# Reading a nanobody interface, substitution by substitution

The target is a bacterial UPF0033 domain-containing protein: MAECFIDVLGDICPIPNLKVQAALKQINPGDRIVLVTDHSCTVTTLKEDMSRKRMVMEVEELDHGIWKIIIHKPV

The starting binder is a nanobody (VHH): QLQLVESGGGLVQAGGSMRLSCAASGFLDTDIVGWHRQAPGKQRELVAKIDDDDTYYDDSVKGRFTISRDNTKNTVYLQMNSLKVEDTAVYYCAAIKRAGIDVSAYWGQGTQVTVSS

Predicted complex (target, then binder):
Amino acid sequence: MAECFIDVLGDICPIPNLKVQAALKQINPGDRIVLVTDHSCTVTTLKEDMSRKRMVMEVEELDHGIWKIIIHKPV
Amino acid sequence: QLQLVESGGGLVQAGGSMRLSCAASGFLDTDIVGWHRQAPGKQRELVAKIDDDDTYYDDSVKGRFTISRDNTKNTVYLQMNSLKVEDTAVYYCAAIKRAGIDVSAYWGQGTQVTVSS
Repeated sequence: MAECFIDVLGDICPIPNLKVQAALKQINPGDRIVLVTDHSCTVTTLKEDMSRKRMVMEVEELDHGIWKIIIHKPV
Repeated sequence: QLQLVESGGGLVQAGGSMRLSCAASGFLDTDIVGWHRQAPGKQRELVAKIDDDDTYYDDSVKGRFTISRDNTKNTVYLQMNSLKVEDTAVYYCAAIKRAGIDVSAYWGQGTQVTVSS
């Protein structure tokens, strides 16, 4: 399984959401998106988007307002 | 464990210049390295970042600040020109290390920059 890394540090909503949507079209079933953000709105809006799509999303706050997000593309 | 130490902060007159340094205890070759700042009563925000040769600047500092990296010294710099009172903040260096799905973030302790009118 491959990972697609997206650096969205500094990007404001909805730019990260658009980048995730584009990546989901490009990656294979079973691949993962790994994303790093410094904006809490990105965490909130992606969580809402992925929930609506019934997609698995993991969130980890790394330290001091930086979050790692992992999105799993269904097999 | 990567350690980051900022230096070069202090008091400067508006319109002046200052260079911040971020010295790392290890290699930064594949890391995303950025400068963040936290003004009084505000949240910490990204000011500039560098990933290999790619740079990013917040609109509030574009054209005035320059980020650069010296991999031989494991050091990242922030050159700040045309400083304004609103640039007053604690400036933090951060590094993002990635190995596959593993991502780690490392912060320095911060250096105070005060711009007087």

The site lies mostly on the target's β-strands. They present a hydrophobic patch of Phe5, Val34, Val36, Leu62, Ile66 and Ile70, along with the charged Glu3, Asp7, Arg32, Asp63 and Lys68. Target loops add Leu9, Gly10, Asp38 and His64.

The nanobody lays CDR3 across the patch, while CDR1 and CDR2 meet the target between Phe5 and Gly10, and framework residues complete the interface. Numbering runs sequentially along each chain and follows no antibody scheme.

All structures and changes in binding here come from computation, not experiment. Each mutant is built on the best design so far, the incumbent, and compared with it.

## Thr30→Asp + Asp51→Thr + Arg98→Gly

In the binder, Thr30 of CDR1 has no steady contact, Asp51 of CDR2 sits near the like-charged target Asp7, and Arg98 of CDR3 rests on target Phe5. Changing all three is predicted to impair binding. No reliable bound structure emerges. Losing the side chain that covers Phe5 is a plausible cause, but the three effects cannot be separated.

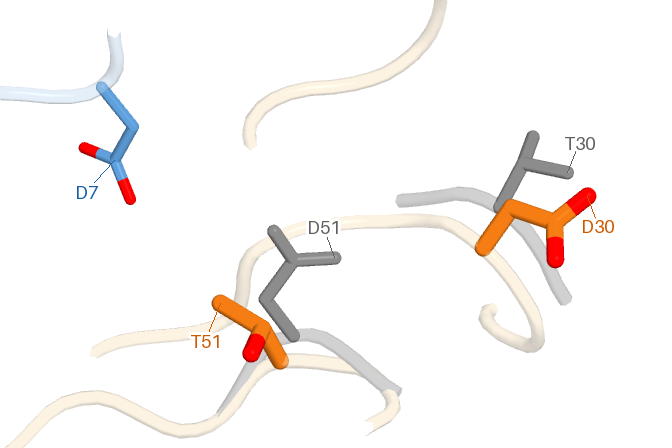
Asp51→Thr and Thr30→Asp are shown with target Asp7, with old side chains in gray, new ones in orange and target residues in blue. Only one of the repeated predictions is pictured each time, with dashes for its possible hydrogen bonds; only those that persist from model to model count as bonds in the text.

## Lys49→Val

Lys49 in CDR2 forms a salt bridge with target Asp7, and both lies against target Leu9 and hydrogen-bonds to its backbone. The valine mutant underperforms severely in silico and cannot be placed on the target with confidence. A short, uncharged side chain can make neither polar interaction, which probably explains the loss.

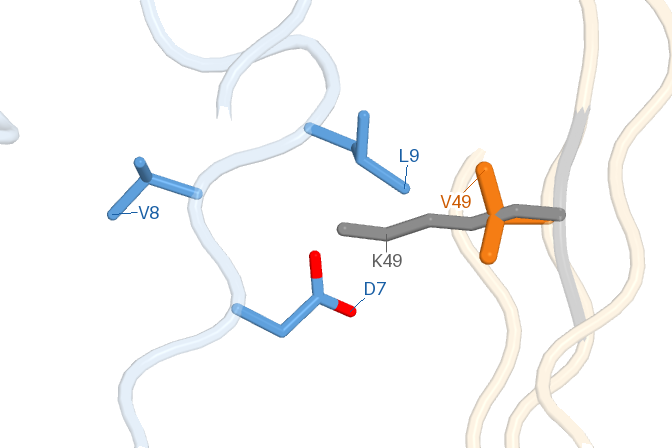
Lys49→Val is laid onto the earlier design's pose beside target Asp7, Val8 and Leu9.

## Val103→Trp + Ser104→Leu + Ala105→Trp

Along CDR3, Val103 touches target Leu62 and Lys68, Ser104 grazes Leu62, and Ala105 meets Leu62 and target Ile66. Enlarging all three is predicted to be very harmful. The binding geometry becomes uncertain, perhaps because this stretch lies too close to the target to take so much bulk.

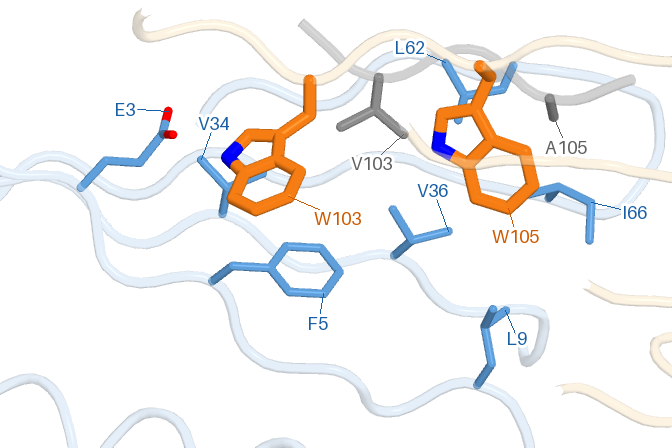
Val103→Trp and Ala105→Trp appear with target residues including Phe5, Val36, Leu62 and Ile66.

## Ala105→Leu

Ala105 offers only a methyl group to target Leu62 and Ile66. Leucine is predicted to improve binding, and this mutant becomes the incumbent.

Leu105 itself keeps only the Ile66 contact, but its surroundings adjust. Binder Trp107 gains a hydrogen bond to target Asp63, binder Ile101 reaches target Ile70, and binder Lys49 settles against target Asp7, while binder Ile96 leaves Ile66. A somewhat larger aliphatic side chain may seat the whole loop better.

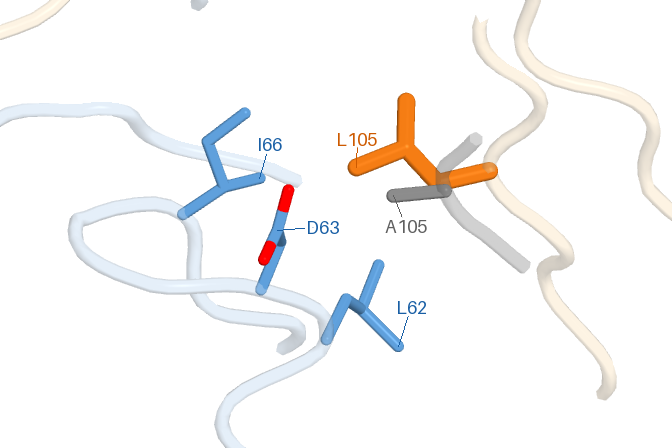
Ala105→Leu is shown beside target Leu62, Asp63 and Ile66.

## Val103→Asp

In the incumbent, Val103 nestles among target Val36, Leu62 and Lys68. Aspartate is predicted to impair binding greatly, and no dependable complex results. Although Lys68 offers a positive charge, the cost of stripping water from a carboxylate among hydrophobic neighbors likely outweighs any attraction.

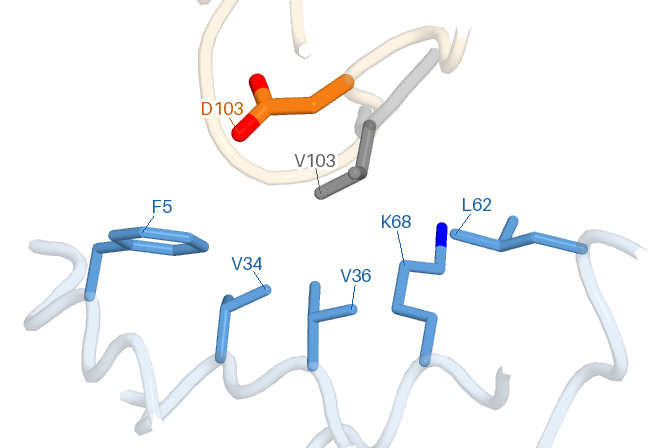
Val103→Asp is overlaid on the earlier design's pose with target Phe5, Val34, Val36, Leu62 and Lys68.

## Leu105→Tyr

Binder Leu105 leans on target Ile66. With tyrosine in its place, the design underperforms in silico. The ring keeps Ile66 and reaches target Leu9, but binder Lys49 stops packing against Leu9. The extra reach may come at the expense of an important neighbor.

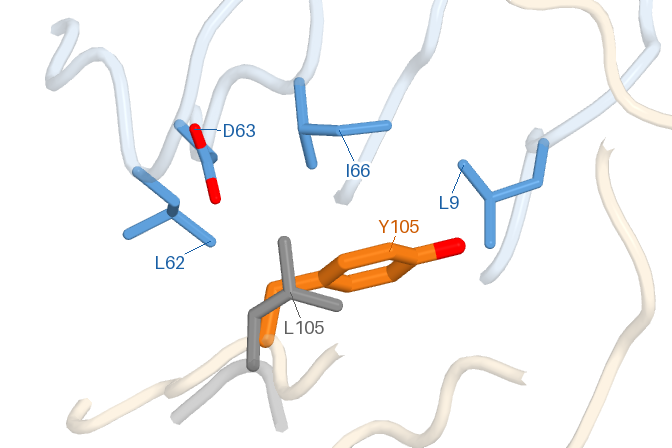
Leu105→Tyr appears with target Leu9, Leu62, Asp63 and Ile66.

## Leu105→Phe

Phenylalanine replaces the same leucine on target Ile66 with a ring that lacks tyrosine's hydroxyl. The substitution is predicted to be harmful, even though Phe105 touches both target Leu62 and Ile66. Since both aromatics fall short, the rigid, bulky ring is a likelier problem than the hydroxyl.

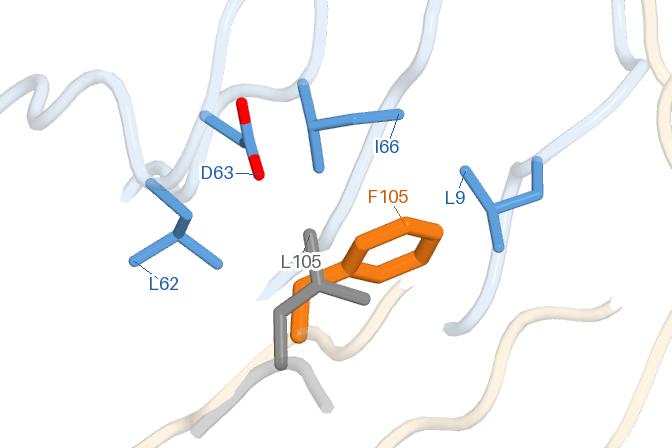
Leu105→Phe is shown with target Leu9, Leu62, Asp63 and Ile66.

## Arg98→Asn

The long side chain of binder Arg98 lies against target Phe5. Asparagine is predicted to be strongly harmful. It still touches Phe5, but contacts shift further along CDR3: Ile101 loses target Glu3 and Val34, and Val103 trades target Leu62 for Phe5. Position 98 seems to influence how the rest of the loop sits.

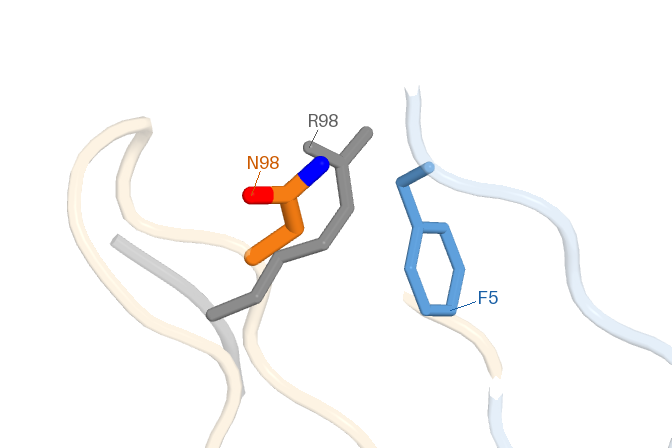
Arg98→Asn is drawn next to target Phe5.

## Arg98→Met

Methionine keeps much of the length and flexibility that Arg98 brings to target Phe5, without the charge. This mutant underperforms in silico. Met98 still meets Phe5 and nothing else is lost, so the contacts alone do not explain the result. One possibility is that arginine's positive charge attracts the aromatic face in a cation–π interaction.

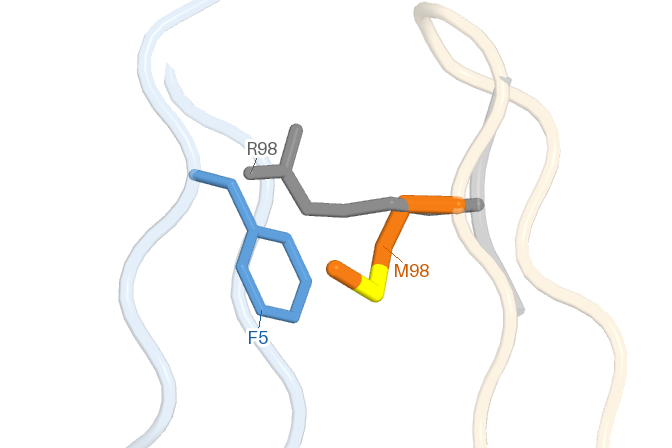
Arg98→Met appears beside target Phe5.

## Val103→Trp

Here tryptophan is the only substitution, replacing the valine that contacts target Val36, Leu62 and Lys68. It is predicted to impair binding sharply, leaving no trustworthy bound arrangement. Hydrophobicity is apparently not enough at this position, and the side chain probably has to be compact too.

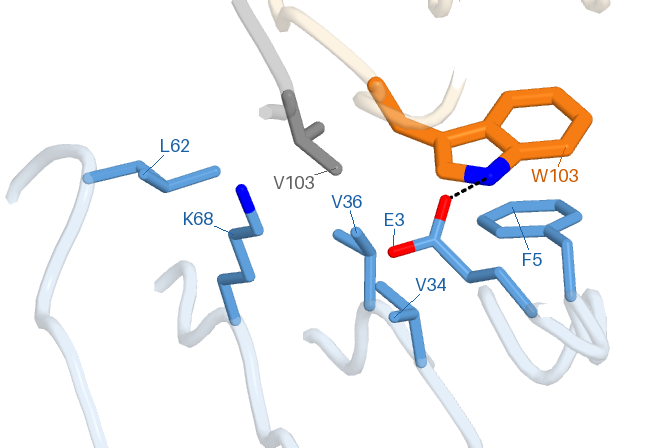
Val103→Trp is shown among target residues including Phe5, Val36, Leu62 and Lys68.

## Leu105→Val

Valine shortens the binder side chain resting on target Ile66 while keeping it branched and aliphatic. The change is predicted to be harmless but no improvement, so leucine stays. Val105 touches target Leu62 and Ile66, and binder Arg44 and Trp107 both pick up target His64. The position appears to accept either medium-sized aliphatic residue.

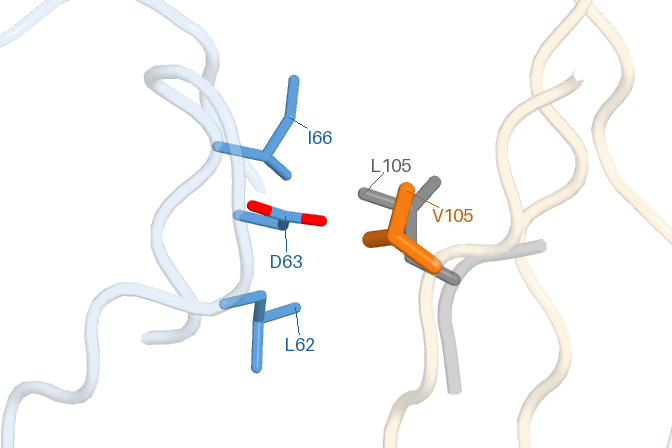
Leu105→Val is drawn with target Leu62, Asp63 and Ile66.

## Lys49→Leu + Arg98→Tyr + Leu105→Met

Binder Lys49 holds target Asp7 and Leu9, Arg98 covers target Phe5, and Leu105 sits on target Ile66. The triple mutant underperforms by a wide margin in silico, and its position on the target is unresolved. Losing the lysine's polar bonds is the leading suspect, given the Lys49→Val result, though the other substitutions may contribute.

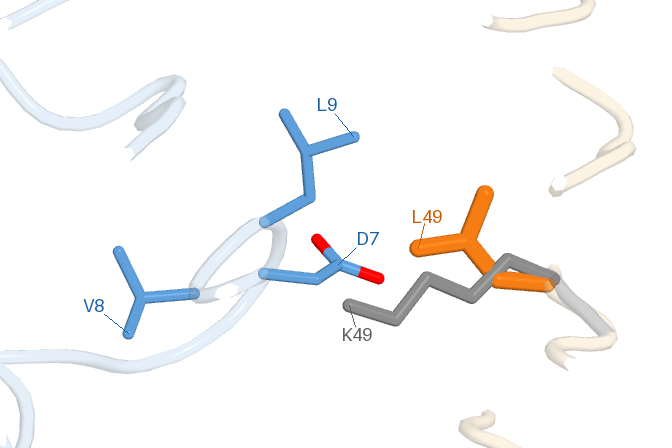
Lys49→Leu is laid onto the earlier design's pose near target Asp7, Val8 and Leu9.

## Arg98→Phe

This substitution puts an aromatic ring where binder Arg98 meets target Phe5. It is predicted to impair binding. The two rings do touch, and the other contacts hold, so there is no obvious structural cause. As with methionine, a purely hydrophobic contact may not replace what arginine provides.

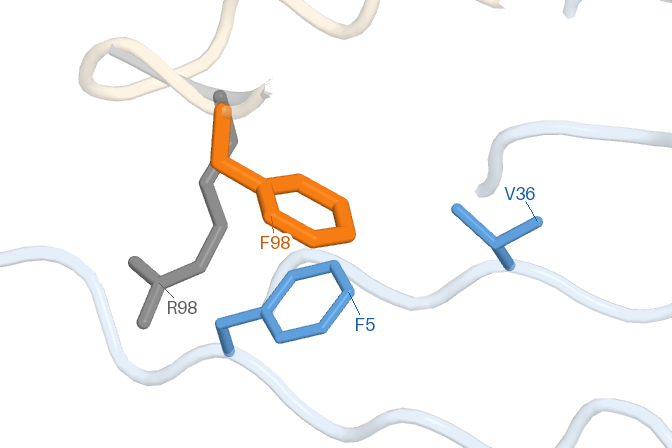
Arg98→Phe appears with target Phe5 and Val36.

## Asp52→Gly + Lys97→Arg + Ser104→Asn

Asp52 in CDR2 and Lys97 and Ser104 in CDR3 have no consistent contact with the target. The combination outperforms the incumbent in silico, and all three substitutions carry forward alongside Leu105.

The new residues make no steady contact either, so the interface does not account for the gain. Altered loop flexibility or the removal of a negative charge could matter, but no single substitution can take the credit.

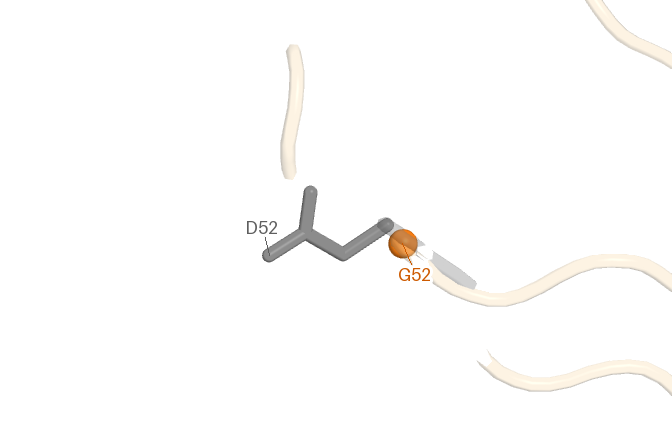
Asp52→Gly is shown with no target residue close enough to draw.

## Asp51→Val

Binder Asp51 holds its negative charge close to that of target Asp7. Valine is predicted to be helpful, making this mutant the new incumbent.

Val51 only brushes Asp7, so relief of charge repulsion is a likelier explanation than new packing. Threonine also removed this charge earlier, but its companion substitutions may have masked any benefit. Elsewhere, binder Arg44 and Trp107 gain contact with target His64, Arg44 gives up a salt bridge to target Asp63, and binder Ile96 eases away from target Leu9 and Val36.

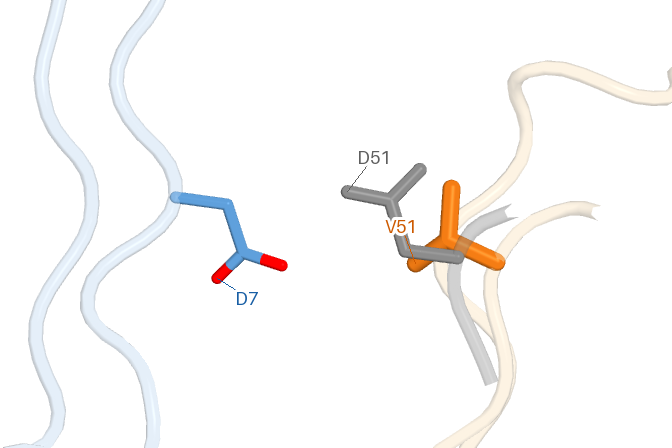
Asp51→Val is drawn beside target Asp7.

## Ile32→Lys

Ile32 in CDR1 lies against target Phe5 and Asp7. A lysine here is predicted to be very harmful. It touches the same residues but forms no salt bridge with Asp7. Binder Lys49 loses its packing on target Leu9, binder Leu105 leaves target Asp63, and binder Arg44 swaps packing on target His64 for a salt bridge to Asp63. Another positive charge may disturb Lys49 while giving Phe5 a poorer hydrophobic partner.

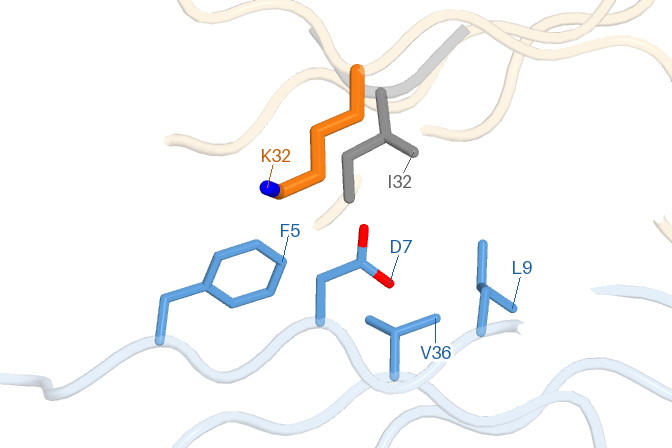
Ile32→Lys appears with target Phe5, Asp7, Leu9 and Val36.

## Val103→Trp on the updated incumbent

With the CDR2 and CDR3 changes in place, binder Val103 contacts target Leu62 and Lys68. The tryptophan mutant again underperforms heavily in silico. This time a bound structure is available: Trp103 lies on target Phe5 instead of valine's partners, and binder Ile101 loses target Val34. The indole seems too large for the space that valine fills.

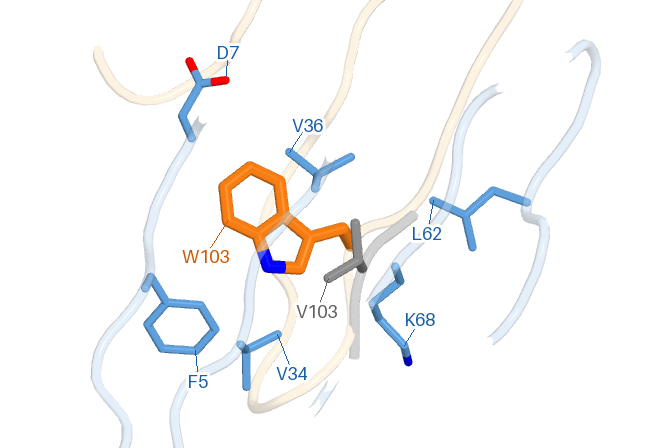
Val103→Trp is shown with target residues including Phe5, Val34, Leu62 and Lys68.

## Ile96→Ala

Ile96 in CDR3 makes only glancing contact with target Leu9, Val36 and Ile66. Trimming it to alanine is predicted to impair binding. Ala96 has no steady contact, binder Arg44 and Trp107 lose their packing on target His64, and binder Leu105 loses target Asp63.

New salt bridges, from binder Arg44 to target Asp63 and binder Asp102 to target Lys68, do not compensate, nor does binder Ile32 reaching target Leu9. Isoleucine at 96 probably fills space that supports its neighbors.

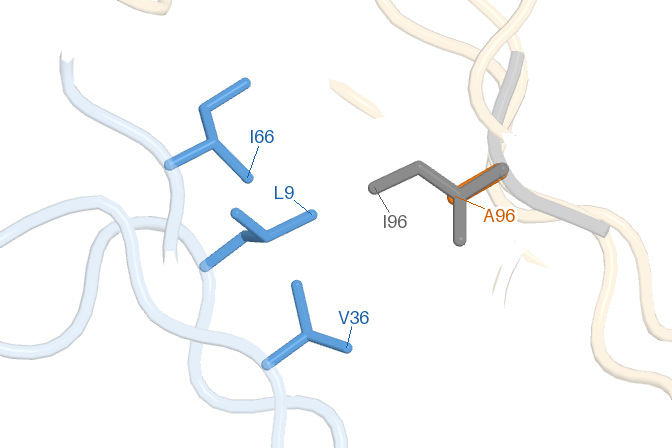
Ile96→Ala is drawn with target Leu9, Val36 and Ile66.

## Asp54→Ser + Arg98→Tyr + Asn104→Ser

Binder Arg98 rests on target Phe5, while Asp54 in CDR2 and Asn104 in CDR3 have no stable target partner. Together the substitutions are predicted to be neutral, and the incumbent stays. Tyr98 keeps the Phe5 contact, neither serine gains one, and binder Ile96 closes on target Leu9. Tyrosine may be an adequate stand-in for arginine, or the serines may offset a cost.

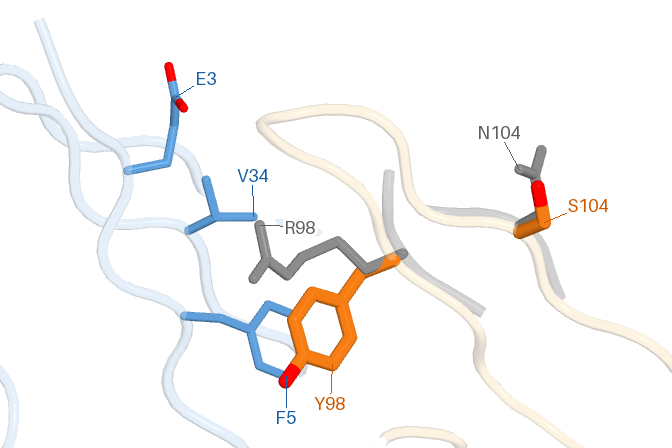
Arg98→Tyr and Asn104→Ser appear with target Glu3, Phe5 and Val34.

## Ala105→Leu + Asp52→Gly + Lys97→Arg + Ser104→Asn + Asp51→Val

The best design of the series carries these five substitutions: QLQLVESGGGLVQAGGSMRLSCAASGFLDTDIVGWHRQAPGKQRELVAKIVGDDTYYDDSVKGRFTISRDNTKNTVYLQMNSLKVEDTAVYYCAAIRRAGIDVNLYWGQGTQVTVSS

It far outperforms the starting nanobody in silico, and its interface is predicted with confidence.

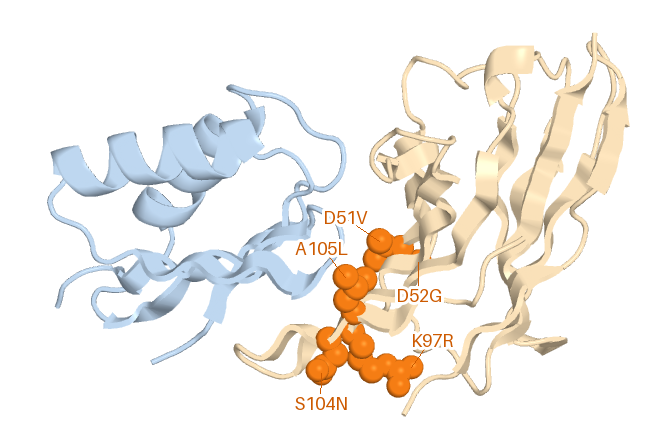
The whole final complex shows the target in pale blue and the binder in pale orange, with side chains that differ from the start as orange spheres.

## What this target wants from a binder

Around target Asp7, the predictions favor a lysine at binder position 49, which pairs with the carboxylate and hydrogen-bonds to the backbone of target Leu9. They prefer uncharged, hydrophobic company for it: isoleucine at 32 and valine at 51.

Over the hydrophobic patch, they favor a close fit from CDR3, with a compact valine at 103, leucine or valine at 105, and a supporting isoleucine at 96. Arginine is the best-supported choice at 98, against target Phe5, with tyrosine tolerated in one combination.

Binder Ile101 also carries the modelled interface, packing against target Glu3, Arg32 and Val34 and making a backbone hydrogen bond to target Lys68. Binder Leu46 and Tyr56 meet target Leu9 and Gly10, while binder Arg44 and Trp107 hydrogen-bond to target His64 and Asp63. These positions are not varied here, so their preferences remain open.

The predictions argue against removing the lysine at 49, placing a negative charge at 51 or 103, putting lysine at 32, or shortening 98 to asparagine. They also disfavor tryptophan at 103 and aromatic rings at 105, where modest aliphatic side chains appear to fit this target best.